Antibody Fv variants against a Citrobacter PmrD domain protein

The target was a Citrobacter protein containing a signal transduction protein PmrD domain, and the sequence used may cover only one domain of it.

Target sequence: MEWHVKKSCCLKKTGKIYIVICDSGGSLKMLAEAQTSERVNVGDLLSPLKDALYCINLDTSRVIKIIDARQYHCDDWQRLLHLSEGK

Starting Fv, heavy and light variable domains: VH: EVQLVESGGGLVQPGGSLRLSCAASGFTLSDFAMNWVRQAPGKGLEWVGEIYKKGTLYTTHYAESVKGRFTISRDDSKNSLYLQMNSLKTEDTAVYYCARLHPNAFTGNREEYREDPWGQGTTVTVSS VL: DIVMTQTPLSLSVTPGQPASISCKSSQSLPFSNGYSILNWVLQKPGQSPQRLIYEASNRASGVPDRFSGSGSGTDFTLKISRVEAEDVGVYYCMQALLPITFGQGTKLEIK

This is the structural model for those sequences.
Amino acid sequence: MEWHVKKSCCLKKTGKIYIVICDSGGSLKMLAEAQTSERVNVGDLLSPLKDALYCINLDTSRVIKIIDARQYHCDDWQRLLHLSEGK
Amino acid sequence: EVQLVESGGGLVQPGGSLRLSCAASGFTLSDFAMNWVRQAPGKGLEWVGEIYKKGTLYTTHYAESVKGRFTISRDDSKNSLYLQMNSLKTEDTAVYYCARLHPNAFTGNREEYREDPWGQGTTVTVSS
Amino acid sequence: DIVMTQTPLSLSVTPGQPASISCKSSQSLPFSNGYSILNWVLQKPGQSPQRLIYEASNRASGVPDRFSGSGSGTDFTLKISRVEAEDVGVYYCMQALLPITFGQGTKLEIK
């Protein structure tokens, strides 16, 4: 299943990366913790490799691992944005 | 063997409070999101709420029918899940189950989700 | 909330005959290879619920191969190829997007 990145933030205190991703049909939006050495931008396409691994924009050298995912809720995202600002 | 055992049910008057417990054995509770589900007499299953595993974003979500009145908590050191029920109504009369109800969208078919991790239930009766 | 609608709500089957239970969601449920949010749960008389099918088509541990699940989008089906006496109980479909919702249940009885 391919996912489109809708939001991205990085928690400076922990280095953890969080993304909001949406399926191609637009009916499912997820909030995910990710692990990658790559820059993740809004509009990026995540295409499956295996298990929890994805490549970014069909480039198999740019890999992102989804550590955990849950259904998106605006309150959860706002809480993450607050934490990313060092608060 | 994987096991969930609920306790703390009983008879309570409308407006009262009750605390349910769920003891897990055979698996590490801290690795999972956990859920409460209830079944009113002669009725179907109704989801009550979910508590996510501890971490940066440690959240709970509730059915609208219980939001603001019920609180889910966990004590991973005791491998236990709790449901605090306040301002109880007669409509809350049910058997309450704790359960591990989580397909992971990205890691589905995990071996631990092949088991049947529902408890036996504990009965809550809210009656004058 | 996503409404899950089961048909029939009651089913009486002669032993050895097939049974089929339909579950329809009010919204399309996402699907990808190896992913589904749809589950089937069986509650036998006097017992607690037990997982029967996960991710629309995968049998849980100990579930006989006479049970099969299928479907995608809004339409899902549970089939029992040859009903046995031990299969009596109430079958629920469940979708795991928050808020989690169940169908009304289908009571299976032996004729």

The site lay mostly on strands, with adjoining loops and a helix. It included a largely hydrophobic patch (Trp3, Ile21, Leu28, Met30, Tyr54, Ile66, Ala69), polar strand residues (Tyr18, Asp68, Arg70, Gln71) and the helical residues Asp76, Arg79 and Leu80. Binder residues are marked heavy or light, and all others belong to the target. Numbering runs sequentially along each chain and follows no antibody scheme.

In the starting design, CDR-H2 lay against Tyr18, Asp68, Arg70 and the helix, while CDR-H3 covered the hydrophobic patch. CDR-L1 touched Leu28 and CDR-L3 met Gln71. Each design was made from and compared with the best so far, called the reference. All structures and binding outcomes here were computed, and none was measured.

Design 1. The predicted affinity of heavy Y52A + heavy L57E, set against the starting reference, came out behind. In CDR-H2, heavy Tyr52 had hydrogen-bonded to Asp68 and rested against Asp68 and Arg70. Heavy Leu57 had made a backbone hydrogen bond to Arg70 and lain against Arg70, Asp76, Arg79 and Leu80. The variant could not be placed reliably, so its contacts were unknown. Losing the ring or putting a carboxylate near Asp76 could each have been costly.

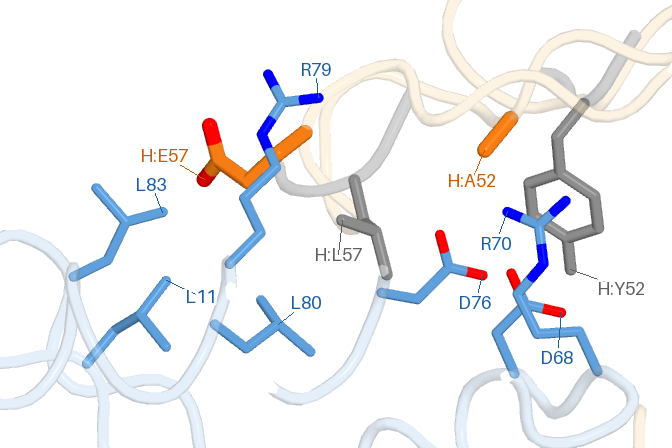
Heavy Y52A + heavy L57E near target Asp68, Arg70 and Arg79, with old side chains in gray, new ones in orange and target residues in blue. Here and below, any dashes link polar atoms that lie close in one sampled model; the discussion ignores those that don't recur across predictions.

Design 2. With heavy Y52R + light P30T present, the binder's hold was predicted to loosen. Heavy Tyr52 had engaged Asp68 and Arg70, and light Pro30 in CDR-L1 had touched Leu28. No dependable pose emerged. Arginine might pair with Asp68, but it would also bring positive charge beside Arg70, while threonine would remove proline's restraint on the light loop.

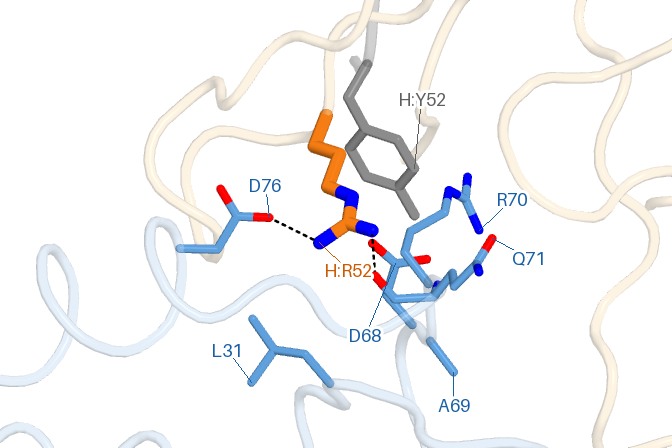
Heavy Y52R beside target Asp68, Ala69 and Arg70.

Design 3. Judged against the reference, the modelled hold of heavy Y58S + heavy G108R was firmer. Neither original residue had kept a steady contact with the target. Heavy Ser58 in CDR-H2 now made a backbone hydrogen bond to Arg79, whereas heavy Arg108 in CDR-H3 still had no consistent partner. Neighbouring heavy Leu57 gained contact with Tyr18 and lost it with Asp76. The smaller serine may have let the loop settle differently, although the two edits were not separated. Both were carried forward in the new reference.

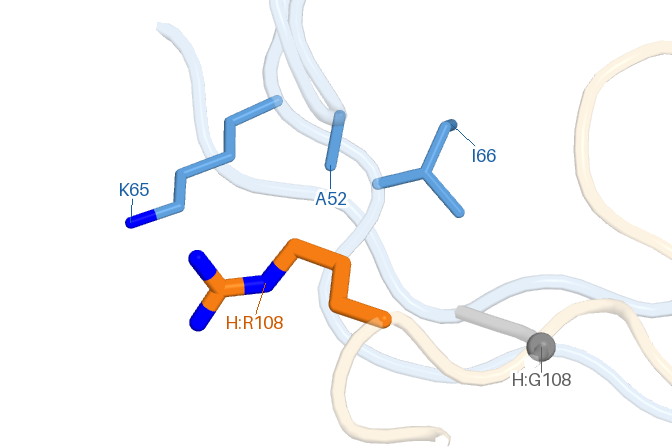
Heavy G108R near target Ala52, Lys65 and Ile66, with the old binder laid onto the new pose.

Design 4. Heavy Y52R + light N33Q came out far behind the reference in predicted affinity. In this reference, heavy Tyr52 hydrogen-bonded to the Ala69 backbone in addition to its earlier contacts, and light Asn33 in CDR-L1 touched Met1. The variant's placement was uncertain. A flexible, charged arginine may be a poor substitute for a ring holding a hydroxyl between two partners, though the longer light-chain amide could also have contributed.

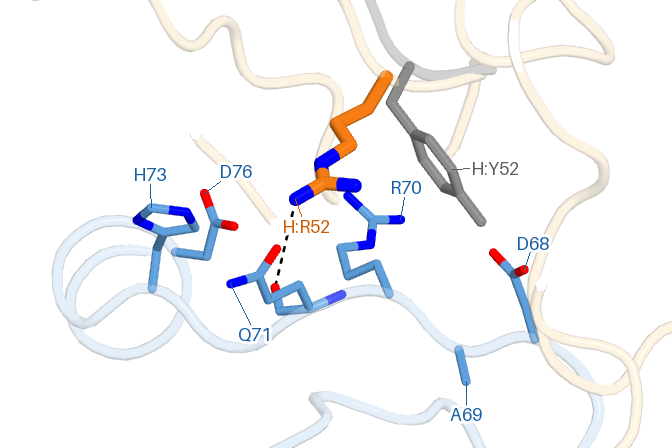
Heavy Y52R with target Asp68, Ala69, Arg70 and Gln71.

Design 5. Once heavy Y52L + heavy R108G were introduced, the computed hold loosened. Leucine kept some hydrophobic bulk but could not supply the side-chain hydrogen bonds of heavy Tyr52 to Asp68 and Ala69. The other edit restored glycine where heavy Arg108 had no lasting contact. That made tyrosine loss the likelier cause, but there was no trustworthy pose to confirm it.

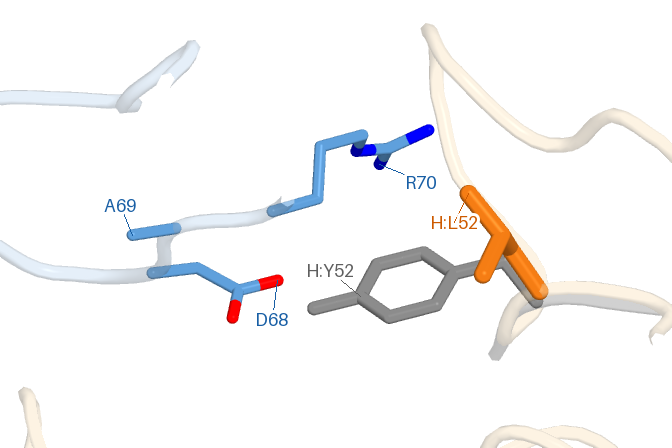
Heavy Y52L next to target Asp68, Ala69 and Arg70.

Design 6. The predicted hold of heavy F106L + light N33V was neither clearly firmer nor looser than that of the reference. Heavy Phe106 in CDR-H3 had sat against Trp3, Met30 and Ala69, and leucine kept these contacts while adding Ile21. Light Val33 lost the contact that asparagine had made with Met1. The patch seemed to accept an aliphatic side chain as well as an aromatic one, unless the edits offset each other. Neither was kept.

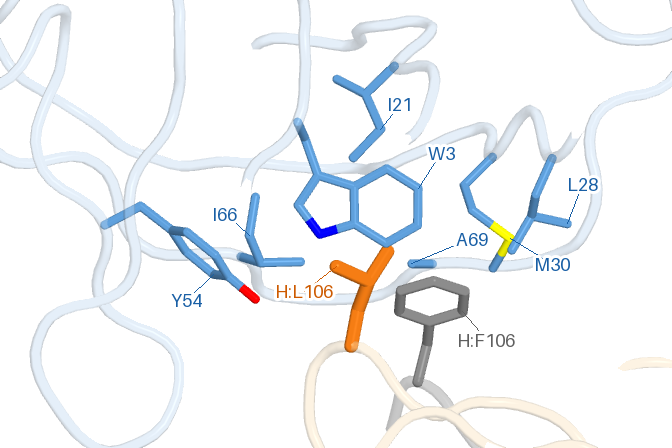
Heavy F106L among target Trp3, Ile21, Met30 and Ala69.

Design 7. Set against the reference, heavy L57I + light L97Q fell behind in computed affinity. Heavy Leu57 had fitted among Tyr18, Leu31, Asp68 and Arg70, with its backbone bonded to Arg70. Light Leu97 in CDR-L3 had leaned on Gln71. The new contacts could not be established. Isoleucine branches closer to the backbone and may have disturbed the fit, while glutamine made a nonpolar contact surface polar.

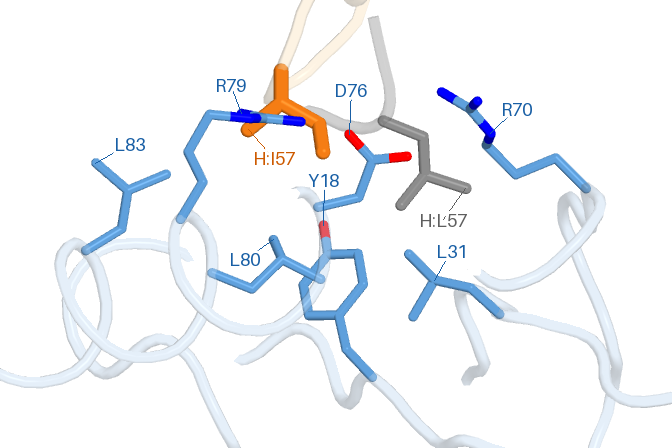
Heavy L57I near target Tyr18, Leu31 and Arg70, with the variant laid onto the earlier design's pose.

Design 8. With heavy Y52I + light N33D in place, the hold was expected to loosen greatly. Isoleucine lacked both the ring that heavy Tyr52 had laid against Asp68 and Arg70 and its hydrogen-bonding hydroxyl. Aspartate introduced a charge where light Asn33 had touched Met1. Without a settled pose, the contacts could not explain the size of the drop.

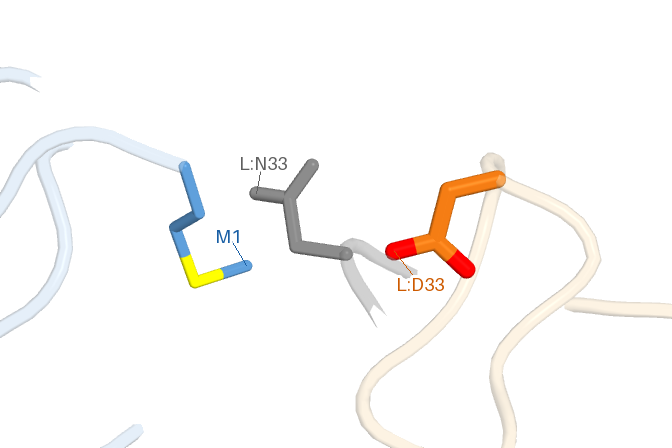
Light N33D beside target Met1, with the variant laid onto the earlier design's pose.

Design 9. Compared with the reference, heavy T59V + light L98I had a far looser predicted hold. Heavy Thr59 in CDR-H2 had rested on Asp76, and light Leu98 in CDR-L3 had made a backbone hydrogen bond to Gln71. No reliable complex was obtained. Valine replaced a hydroxyl with a methyl beside an acidic residue, and isoleucine may have shifted the light backbone. Either could have mattered despite the similar side-chain sizes.

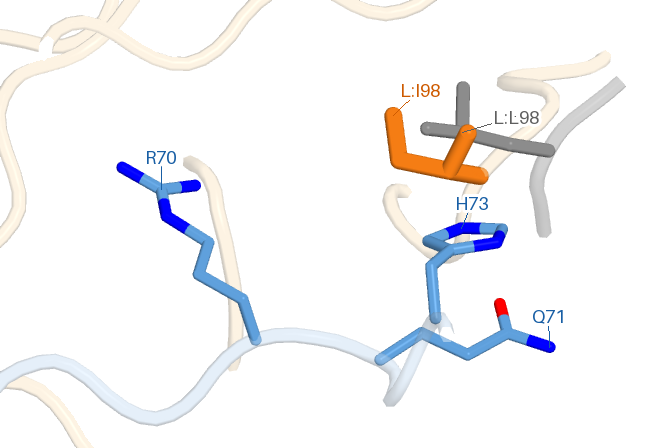
Light L98I with target Arg70, Gln71 and His73.

Design 10. The modelled affinity of heavy T56W + heavy R108W came out about even with the reference. Heavy Thr56 in CDR-H2 had touched and hydrogen-bonded to Tyr18, with a backbone bond to Arg79. Tryptophan gave up those bonds, spread across Tyr18, Leu31, Glu33 and Leu80, and hydrogen-bonded to Asp68. Heavy Trp108 gained a contact with target Ala52. Meanwhile, heavy Leu57 exchanged Tyr18 and Leu31 for Asp76 and Arg79, and heavy His61 in the framework lost its bond to Asp76. Gains and losses apparently balanced, and the reference stayed.

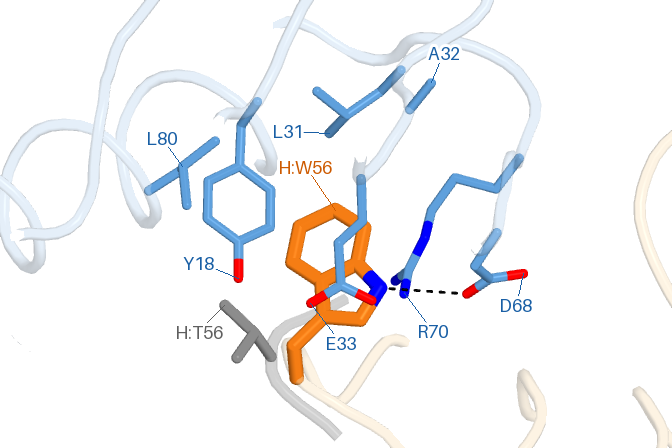
Heavy T56W among target Tyr18, Leu31, Glu33, Asp68 and Leu80.

Design 11. When heavy L57Y + heavy S58Y were present, the predicted hold loosened. Heavy Leu57 had occupied the space by Tyr18, Leu31, Asp68 and Arg70, and the two edited residues had made backbone bonds to Arg70 and Arg79, respectively. The variant's binding geometry was unresolved. Adjacent tyrosines, one of them restoring the starting residue, may have crowded this part of CDR-H2.

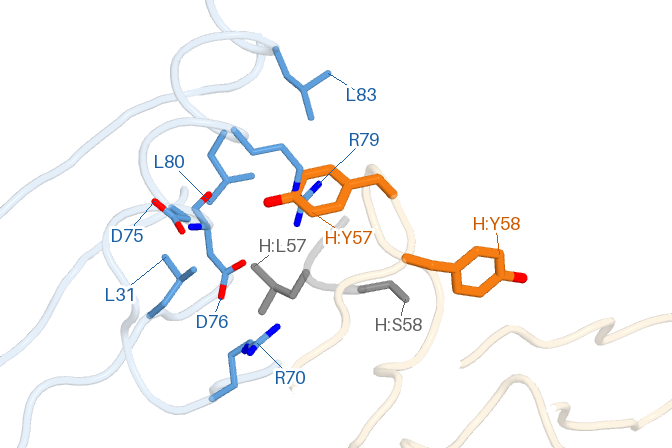
Heavy L57Y + heavy S58Y near target Leu31, Arg70 and Arg79, with the variant laid onto the earlier design's pose.

Design 12. Judged against the reference, the computed hold of heavy Y52F + heavy S58T was far looser. Phenylalanine preserved the ring of heavy Tyr52 but removed the hydroxyl that had bonded to Asp68 and Ala69. Threonine added a branch where the heavy Ser58 backbone had met Arg79. The result suggested that the ring alone was insufficient, but the pose was uncertain and threonine may have shared the blame.

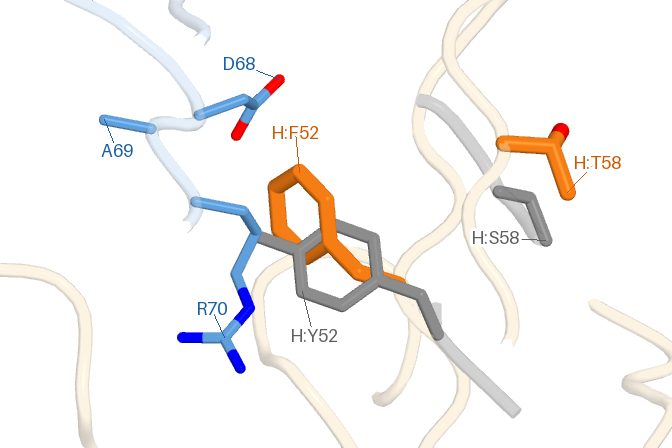
Heavy Y52F + heavy S58T with target Asp68, Ala69 and Arg70.

Design 13. In predicted affinity, heavy Y52M + heavy R108E trailed the reference. Methionine could not be expected to reproduce the hydrogen bonds of heavy Tyr52, and glutamate reversed the charge of heavy Arg108, which had lacked a steady partner. No convincing placement was found. The outcome fitted a preference for tyrosine beside Asp68, without excluding a longer-range charge effect.

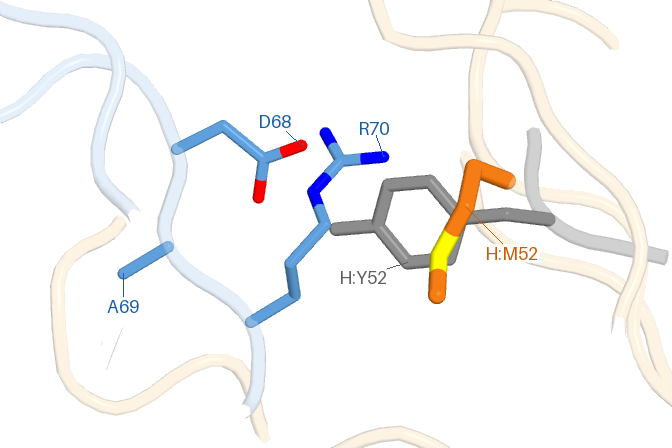
Heavy Y52M beside target Asp68, Ala69 and Arg70.

Design 14. With heavy T56I + heavy A105P present, the hold was predicted to tighten greatly. Heavy Ile56 stayed against Tyr18 but lost threonine's hydrogen bonds to Tyr18 and Arg79. In CDR-H3, heavy Ala105 had made no stable contact, whereas proline reached Met1, Trp3 and Leu28. Contacts also formed between heavy Leu57 and Ala69, heavy Asn104 and Met30, and light Pro30 and Ser27. Heavy Thr59 lost its packing on Asp76, heavy His61 its bond to Asp76, and light Leu97 its contact with Gln71. Added nonpolar contact and a stiffer CDR-H3 plausibly outweighed the losses, though neither edit could be credited alone. Both entered the reference.

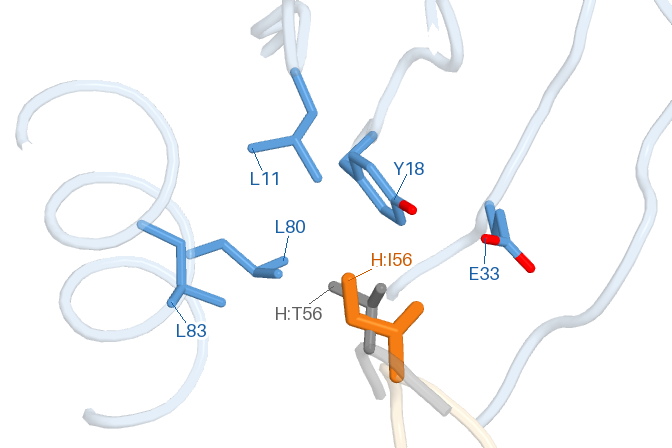
Heavy T56I near target Leu11, Tyr18 and Leu80.

Design 15. Against that reference, the modelled hold of light S32L + light I37F was firmer. In CDR-L1, light Ser32 had touched Met1, and leucine instead lay against Asp23 and Leu28. Light Ile37 had lacked a regular contact, while phenylalanine reached Leu28. Heavy Ile56 gained a backbone bond to Arg79, and heavy Thr59 hydrogen-bonded to Arg70 and Asp76. Heavy Leu57 left Ala69, and heavy Pro105 left Met1 and Trp3. The larger side chains probably helped by enclosing Leu28 more fully, and both were kept.

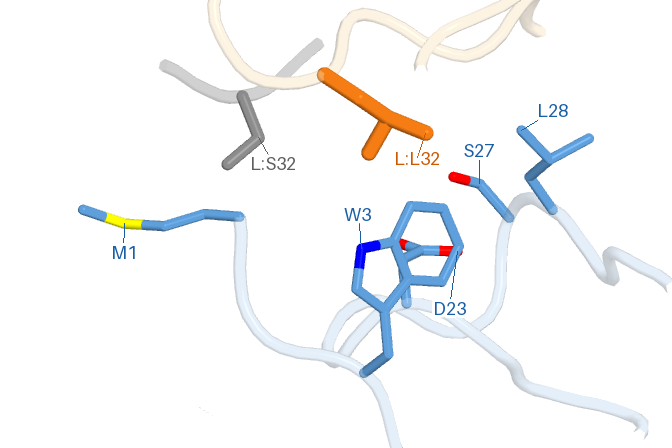
Light S32L with target Met1, Asp23, Ser27 and Leu28.

Design 15 was the best overall, with a confidently modelled interface and a predicted affinity far ahead of the start. It carried heavy T56I + Y58S + A105P + G108R and light S32L + I37F.

Final Fv: VH: EVQLVESGGGLVQPGGSLRLSCAASGFTLSDFAMNWVRQAPGKGLEWVGEIYKKGILSTTHYAESVKGRFTISRDDSKNSLYLQMNSLKTEDTAVYYCARLHPNPFTRNREEYREDPWGQGTTVTVSS VL: DIVMTQTPLSLSVTPGQPASISCKSSQSLPFLNGYSFLNWVLQKPGQSPQRLIYEASNRASGVPDRFSGSGSGTDFTLKISRVEAEDVGVYYCMQALLPITFGQGTKLEIK

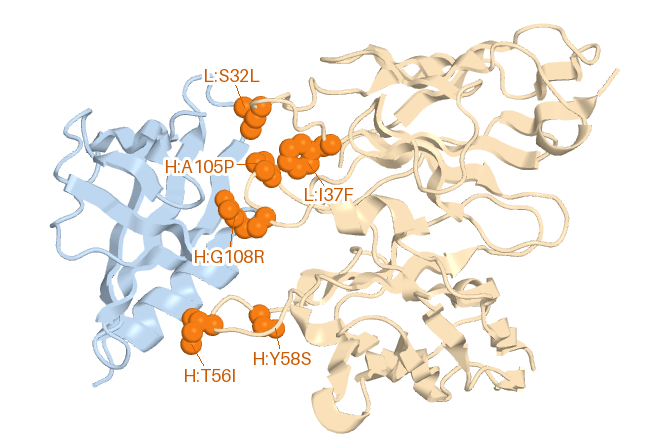
The whole final complex, with the target in pale blue, the binder in pale orange and side chains that differ from the start as orange spheres.

Because edits came in pairs, preferences at single positions remained inferences. On the polar side of the site, the predictions favored heavy Tyr52, with its ring against Arg70 and its hydroxyl bonded to Asp68 and Ala69. They also favored leucine at heavy 57, a small serine at heavy 58 and a hydroxyl-bearing threonine at heavy 59. Heavy 56 could be nonpolar against Tyr18. In the final model, a salt bridge from heavy Lys53 to Asp68 and backbone bonds from light Ala96 and light Leu98 to Gln71 supported this region.

On the hydrophobic side, the predictions favored phenylalanine or leucine at heavy 106, and nonpolar residues around Leu28: heavy Pro105, light Pro30, light Leu32 and light Phe37. They disfavored designs that replaced heavy Tyr52 or heavy Leu57, enlarged heavy Ser58, or combined heavy T59V + light L98I, however conservative the change looked. Tryptophans at heavy 56 and 108 added bulk without a clear predicted gain.